Nanobody designs against a PadR family regulator

The target was a PadR family DNA-binding transcriptional regulator from Eubacteriales.

Target sequence: MSSINLIILGYLQNKEKSAYEMVKEFDSWNLSNWLKISDPSIYKNIIKLCDNGYLNSRTVKEGEMPEKTLYSMNEKGNTYFNELMEESSKHIGKVYFEFNAFFNNIEHLPEEKRKEYLKNFKNKIEERRAFVASRYNHEKQHNEITGSGFILLELYNEFYSVLQKWSEKVFDHYN

Starting nanobody (VHH), numbered sequentially along the chain: QVQLQESGGGLVQPGGSLRLSCAASGTTLSIVALGWYRQAPGKERELVASIYPKGILDYAESVEGRFTISRDNVKNTLYLQMNSLKPEDTAMYYCRDMDTQSWGQGTQVTVSS

Folding the sequences together gives this model.
Amino acid sequence: MSSINLIILGYLQNKEKSAYEMVKEFDSWNLSNWLKISDPSIYKNIIKLCDNGYLNSRTVKEGEMPEKTLYSMNEKGNTYFNELMEESSKHIGKVYFEFNAFFNNIEHLPEEKRKEYLKNFKNKIEERRAFVASRYNHEKQHNEITGSGFILLELYNEFYSVLQKWSEKVFDHYN
Amino acid sequence: QVQLQESGGGLVQPGGSLRLSCAASGTTLSIVALGWYRQAPGKERELVASIYPKGILDYAESVEGRFTISRDNVKNTLYLQMNSLKPEDTAMYYCRDMDTQSWGQGTQVTVSS
Repeated sequence: MSSINLIILGYLQNKEKSAYEMVKEFDSWNLSNWLKISDPSIYKNIIKLCDNGYLNSRTVKEGEMPEKTLYSMNEKGNTYFNELMEESSKHIGKVYFEFNAFFNNIEHLPEEKRKEYLKNFKNKIEERRAFVASRYNHEKQHNEITGSGFILLELYNEFYSVLQKWSEKVFDHYN
Repeated sequence: QVQLQESGGGLVQPGGSLRLSCAASGTTLSIVALGWYRQAPGKERELVASIYPKGILDYAESVEGRFTISRDNVKNTLYLQMNSLKPEDTAMYYCRDMDTQSWGQGTQVTVSS
């Protein structure tokens, strides 16, 4: 089931928007930091949802502006949204880290290179931890995003804190 | 009204090249998402190449490395450079304005020995 479809259908609750407006709004949320999503994937899924009858569309022209197509959710789309929400509630998915392959092979490295590369990893993890903590503290103070957006940000703040602690243990293990 | 006119199709031998053009009116290509689709007989249309307002490019796996999408904002024209053509590339090719969902009429590409 597509997380992209769930985001699109959720956004179109009580709204009518163009594909361009949706992409622009999702970019403003920094959604690509949270989901595997891209401009091509958003456009492709909007078009497919409409082709499959989950969205209504209408073309508008305002004065001399170029035509644009506005999308809205219909009954079939709302049924599908509810199905996706239920299915998503039952399956949390798998978590994969790109760095797993590196650590699986860490002991093939000469000791000097192992120390150097583990230091690189530790420093990069700390950079991400600091960035996420800064965003978390900003939103905690300013309350500018949705409650569900803040809950997810809190998750990532906790996650990178744990990851940073783990990286220190790994570095100490090999040093 | 968005109007799209494809050209540049034809018959070519395997390994050859073609450059498709799509002239547009009623839209500004620099600010819209654009795609090249193809349809082989008896098959659904498939997106093979797309270009997005930020200059992001996307290709189907079957054509990556062989096809290049580009646009000329002065001429308001979308291009598809198709190299190393294979018989399986034989299809009717359509340009599409993905914001308005407007289609061109298509241009035939036939790759045959």

All structures and effects on binding were predicted by computation, not measured by experiment.

1. The predicted binding change for K54I+I56V+D99T was a large decrease from the starting design, which served as the template. In the template's CDR2, Lys54 formed a salt bridge with target Asp27 and Ile56 lay against target Asp39 and Pro40, while CDR3 Asp99 hydrogen-bonded to target Tyr43. The variant had no reliable binding pose, and the loss could not be assigned to any one edit.

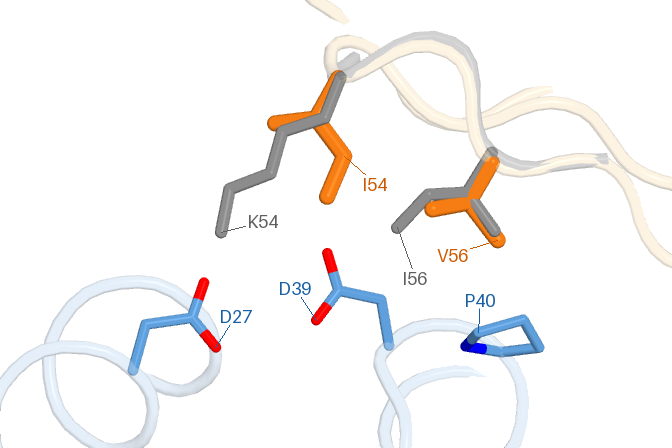
K54I and I56V overlaid on the template's pose, with old side chains in gray, new ones in orange and target Asp27, Asp39 and Pro40 in blue. Here and below, any dashes link polar atoms that lie close in one sampled model; some don't hold up in repeat predictions, and the text doesn't count them.

2. The P53R variant was predicted to bind more tightly than the template. Pro53 in CDR2 had rested against target Tyr20. Arginine kept that contact and added salt bridges to target Asp27 and Asp39, suggesting that a long, positive side chain suited this acidic patch. Binder Val32 and Arg96 gained contacts with target Tyr20 and Ile47, respectively, while binder Lys54 lost its salt bridge and Ile56 its contact with target Asp39. This design became the template.

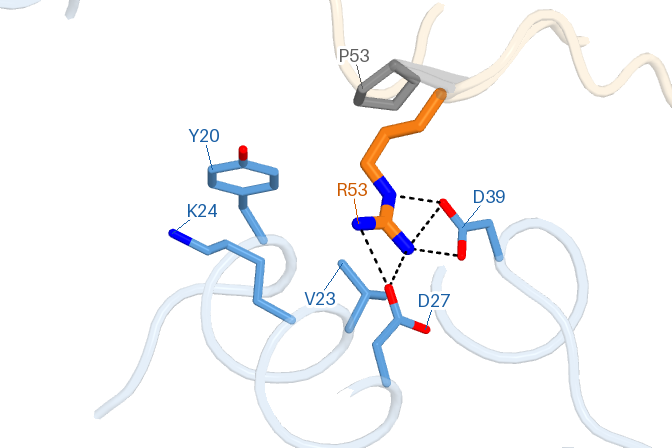
P53R beside target Tyr20, Val23, Lys24, Asp27 and Asp39.

3. Taken on its own, Y52E appeared to strongly disfavor predicted binding. Tyr52 in CDR2 had covered target Asp39, Pro40 and Tyr43, and the variant could not be placed with confidence. Glutamate probably gave up the ring's broad packing surface while bringing a negative charge close to target Asp39.

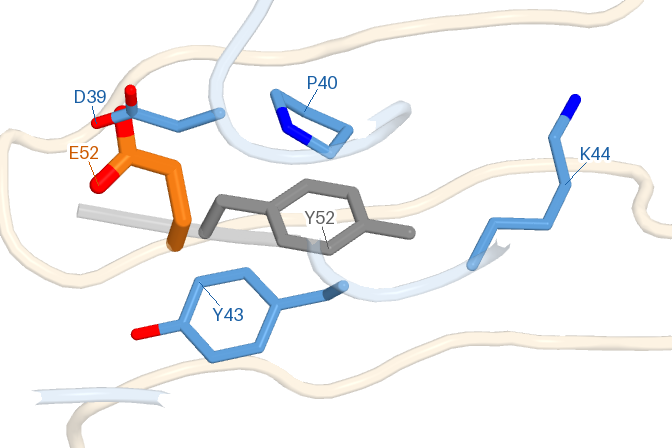
Y52E beside target Asp39, Pro40, Tyr43 and Lys44.

4. For M98V, the computed change in binding was a large decrease. Met98 in CDR3 had made a hydrophobic contact with target Ile47, and no dependable pose emerged with valine. Although also nonpolar, valine is shorter and branches next to the backbone, so it may have lacked the reach.

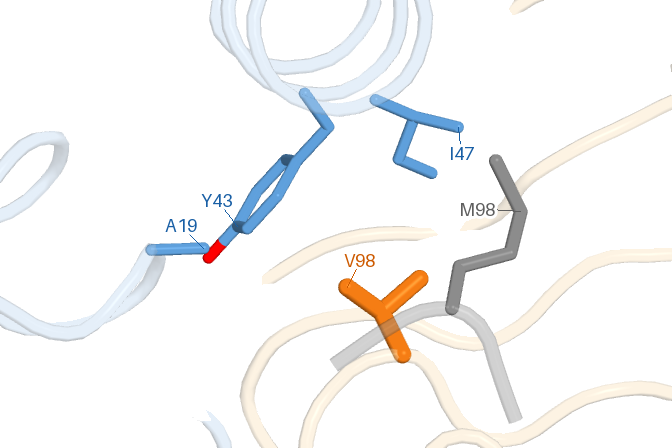
M98V with target Ala19, Tyr43 and Ile47.

5. The D99T variant was expected to bind far less tightly than the template. Binder Asp99 had both hydrogen-bonded to and rested against target Tyr43, whereas threonine left the pose uncertain. Loss of the carboxylate, a strong hydrogen-bond acceptor, was a plausible cause and may also have contributed in design 1.

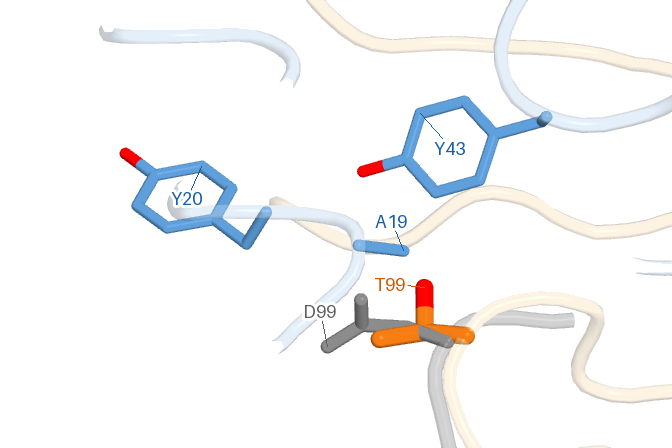
D99T near target Ala19, Tyr20 and Tyr43.

6. By itself, D99S appeared to weaken modelled binding sharply. Serine lacks threonine's methyl branch, yet it too gave no trustworthy pose. This argued against branching as the sole problem and suggested that a short, neutral hydroxyl could not replace the binder's carboxylate opposite target Tyr43.

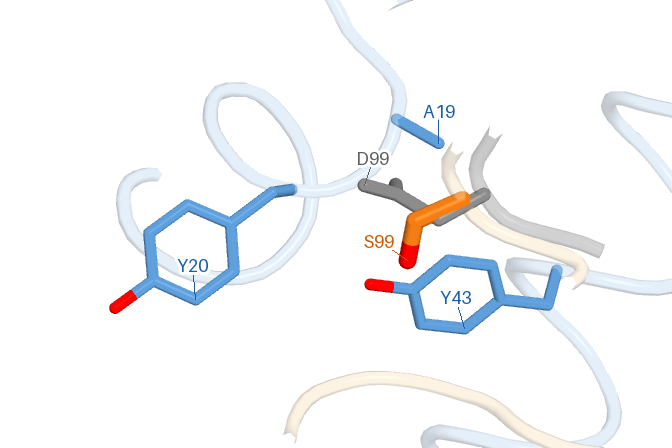
D99S near target Ala19, Tyr20 and Tyr43.

7. The predicted effect of V32T+Y52R+D58N was a large decrease in binding. In the template, CDR1 Val32 touched target Tyr20, binder Tyr52 covered target Asp39, Pro40 and Tyr43, and CDR2 Asp58 met target Pro40 and paired with target Lys44. The edits added polarity, removed an aromatic ring and neutralized a salt-bridge partner all at once. No convincing complex resulted, and their effects could not be separated.

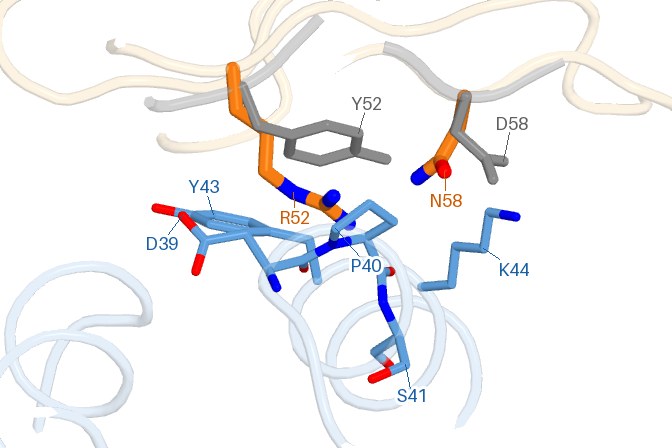
Y52R and D58N overlaid on the template's pose, with target Asp39, Pro40, Ser41, Tyr43 and Lys44.

8. The M98Y variant was computed to bind much less tightly than the template. It replaced the flexible CDR3 side chain beside target Ile47 with a rigid, hydroxyl-bearing ring, and no reliable pose was found. Together with the valine result, this suggested a site sensitive to both size and shape.

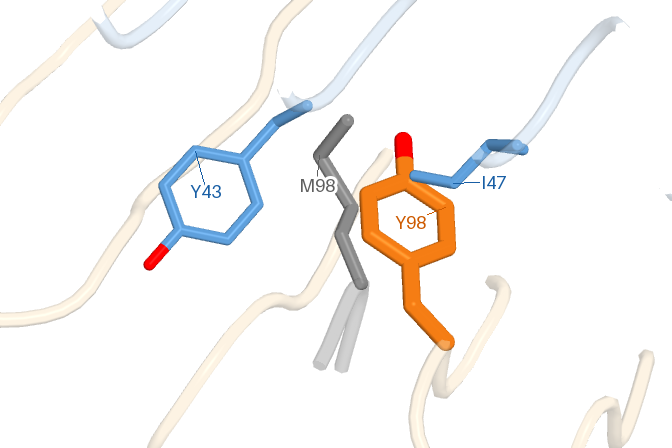
M98Y with target Tyr43 and Ile47.

9. Taken alone, M98L appeared to favor predicted binding. Leucine kept methionine's contact with target Ile47. Nearby, the backbone of binder Asp99 gained a hydrogen bond to target Tyr71, and binder Gln101 came against target Ile47. Being similar to methionine in bulk but less flexible, leucine may have seated CDR3 better. The edit joined P53R in the template.

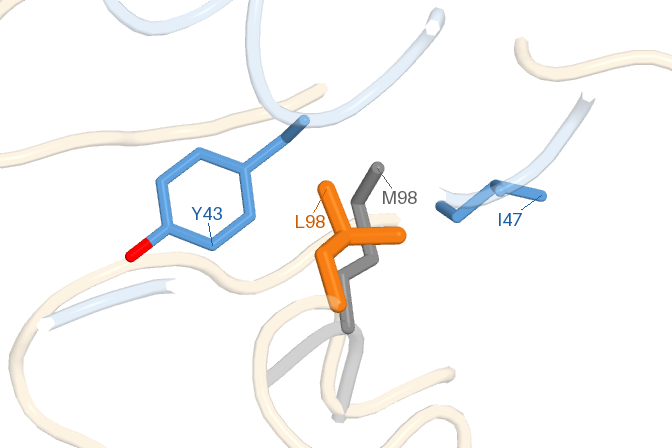
M98L with target Tyr43 and Ile47.

10. The modelled binding change for L98F was a large decrease. Phenylalanine still touched target Ile47 and also reached target Tyr43, and the binder made new contacts with target Asp27, Glu67 and Thr69. However, both contacts gained with leucine disappeared. The larger ring may have shifted CDR3 into a less favorable fit, though the contacts alone did not explain so large a drop.

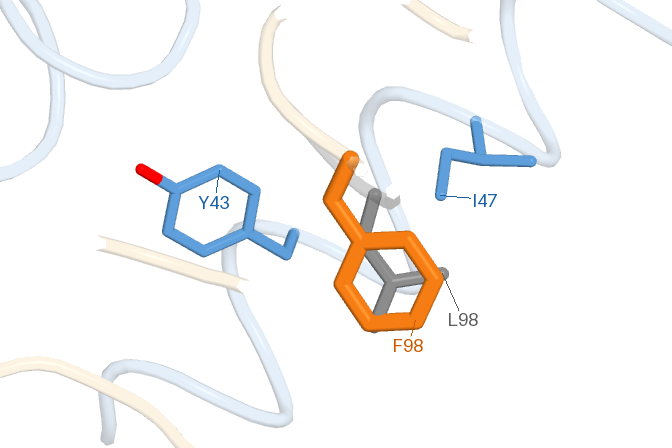
L98F with target Tyr43 and Ile47.

11. The R96V+D99Y+T100K variant was predicted to bind far less tightly than the template. These CDR3 edits replaced Arg96 next to target Ile47, Thr100 next to target Thr69, and Asp99, whose side chain hydrogen-bonded to target Tyr43 and the backbone of target Tyr20. The pose became uncertain. Losing the carboxylate fitted designs 5 and 6, but the other edits could also have mattered.

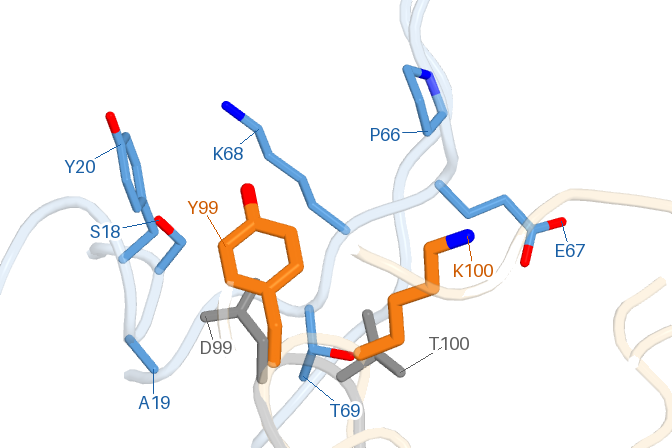
D99Y and T100K among target Ser18, Ala19, Tyr20 and Pro66 through Thr69.

12. Taken together, T27P+D58E+T100S appeared to strongly disfavor computed binding. In CDR1, Thr27 had only grazed target Pro66, and proline only grazed target Lys61 and Glu64. Binder Glu58 kept the salt bridge to target Lys44 but not the packing against Pro40, and binder Ser100 met target Thr69 through a backbone hydrogen bond instead of packing. Despite new contacts with target Asp27 and Tyr20, binder Arg96 and Leu98 left target Ile47, and binder Asp99 lost its hydrogen bond to target Tyr43. That loosening of CDR3 may have been costly, but no single edit could be blamed.

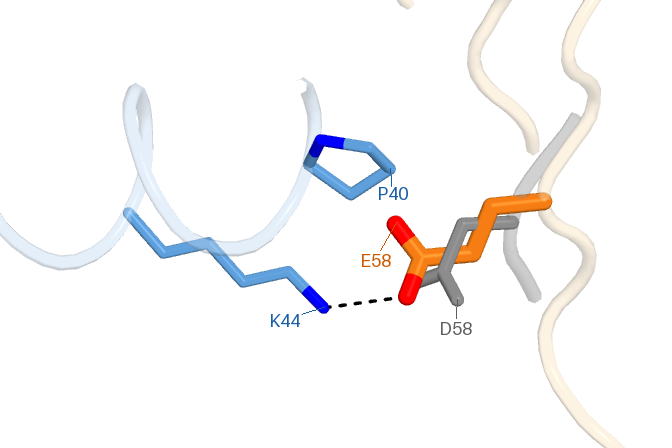
D58E beside target Pro40 and Lys44.

13. For R96H, the predicted change in binding was a large decrease. Binder Arg96 had leaned on target Ile47, whereas histidine made no consistent contact. The backbone hydrogen bond from binder Asp99 to target Tyr71 also vanished, so the cost may have come indirectly, through the shape of CDR3.

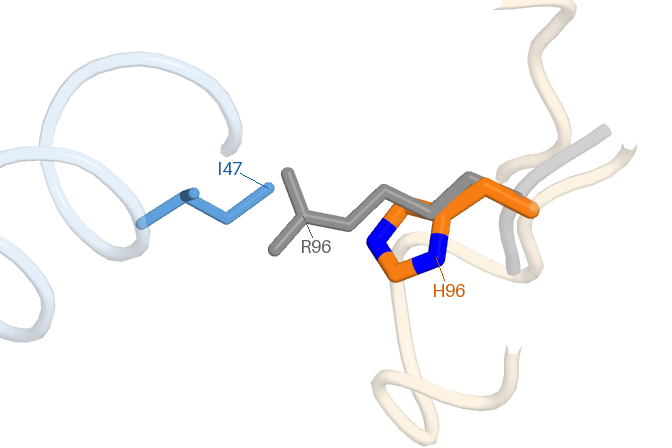
R96H beside target Ile47.

14. The Y52L+L98V+D99T variant was expected to bind much less tightly than the template. It removed the binder's ring over target Pro40, shortened the side chain facing target Ile47 and took away the carboxylate bonded to target Tyr20 and Tyr43. No credible pose remained. Val98 and Thr99 had each fared poorly alone, so this design said little about Leu52.

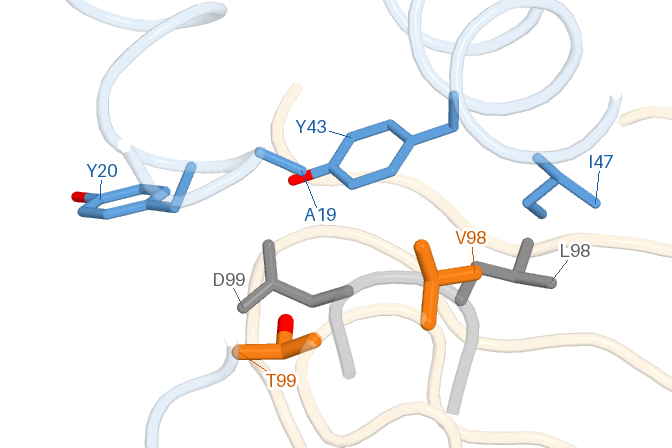
D99T and L98V overlaid on the template's pose, with target Ala19, Tyr20, Tyr43 and Ile47.

15. On its own, A33G appeared to reduce predicted binding greatly. Ala33 in CDR1 had sat against target Tyr43, and the glycine variant could not be positioned reliably. Deleting the methyl group probably removed a small but useful packing surface and may have made the backbone more flexible.

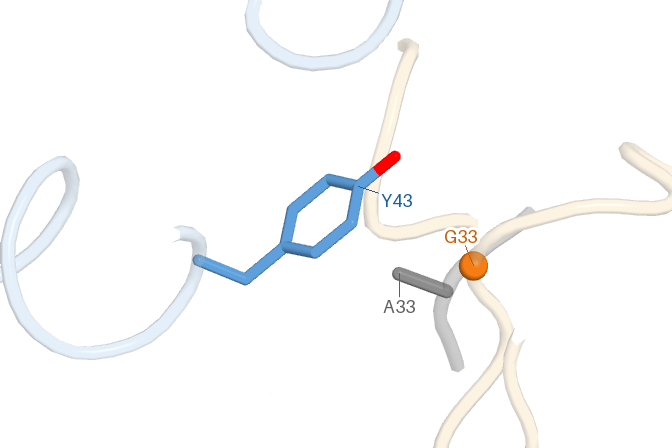
A33G beside target Tyr43.

16. The computed binding change for T27S+D99E+Q101L was an increase. Binder Glu99 kept aspartate's hydrogen bonds to target Tyr43 and the Tyr20 backbone and added one to target Ser18, perhaps through its longer reach. Its packing moved from target Tyr43 to Tyr20, and its backbone bond to target Tyr71 was lost. Binder Leu101 gave up glutamine's hydrogen bond to target Tyr71 but lay against target Ile47, Thr69 and Tyr71, which all offer nonpolar surface. Binder Ser27 made no lasting contact, and binder Arg96 left target Ile47, so that contact seemed dispensable. No edit could be credited alone, and all three entered the template.

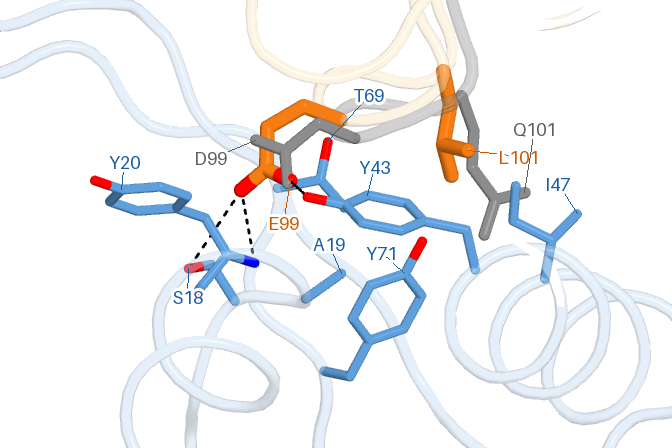
D99E and Q101L among target Ser18, Ala19, Tyr20, Tyr43, Ile47, Thr69 and Tyr71.

17. The L98G variant was modelled as binding far less tightly than the template. Glycine removed the whole side chain that had met target Ile47, and no dependable pose was obtained. Lost hydrophobic packing and a more mobile CDR3 were both plausible causes.

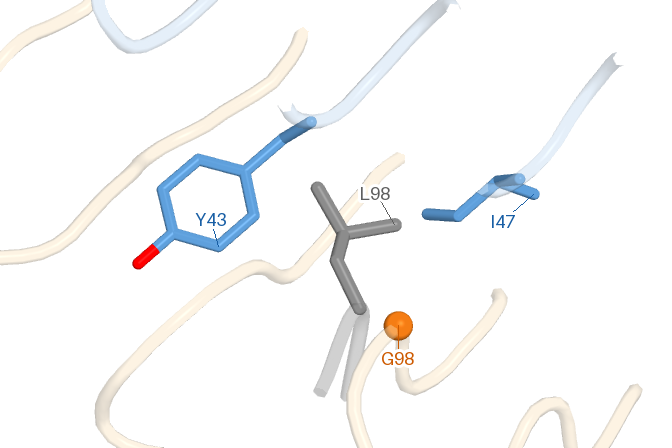
L98G with target Tyr43 and Ile47.

18. Taken on its own, L98E appeared to strongly disfavor predicted binding. Glutamate retained leucine's contact with target Ile47 and also touched target Tyr43, but it placed a charge against a largely nonpolar surface. Stripping water from that carboxylate without forming a salt bridge probably cost more than the contacts returned.

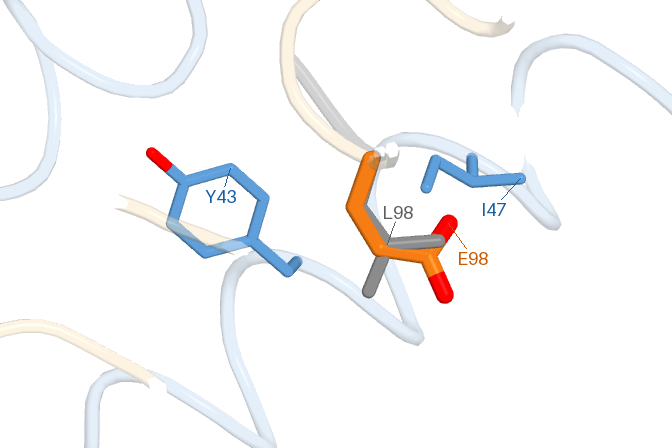
L98E with target Tyr43 and Ile47.

The best overall was design 16, carrying T27S+P53R+M98L+D99E+Q101L. It was predicted to bind far better than the starting nanobody, with moderate confidence in the modelled interface.

Final sequence: QVQLQESGGGLVQPGGSLRLSCAASGSTLSIVALGWYRQAPGKERELVASIYRKGILDYAESVEGRFTISRDNVKNTLYLQMNSLKPEDTAMYYCRDLETLSWGQGTQVTVSS

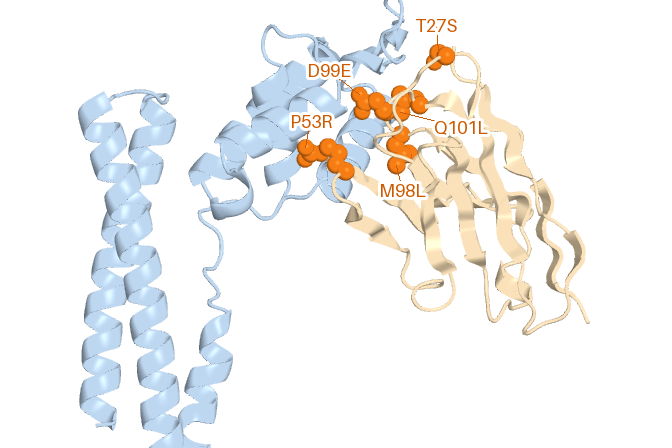
The final complex, with the target in pale blue, the binder in pale orange and side chains that differ from the start as orange spheres.

The predictions favored an interface carried mainly by CDR2 and CDR3. In CDR2, that meant an aromatic Tyr52 over target Asp39, Pro40 and Tyr43, and a positive Arg53 reaching target Asp27 and Asp39. Binder Lys54 and Asp58 also formed salt bridges to target Asp27 and Lys44 in the final model, although neither was edited alone. CDR1 added small nonpolar contacts, with Val32 on target Tyr20 and Ala33 on target Tyr43.

In CDR3, the predictions favored a medium-sized aliphatic residue at 98 against target Ile47, preferably leucine, and a carboxylate at 99 facing target Tyr43 and the Tyr20 backbone. Glu99 and the nonpolar Leu101 were supported only as part of a combined change. The predictions argued against short, aromatic or acidic residues at binder position 98, serine or threonine at 99, glutamate at 52, histidine at 96 and glycine at 33.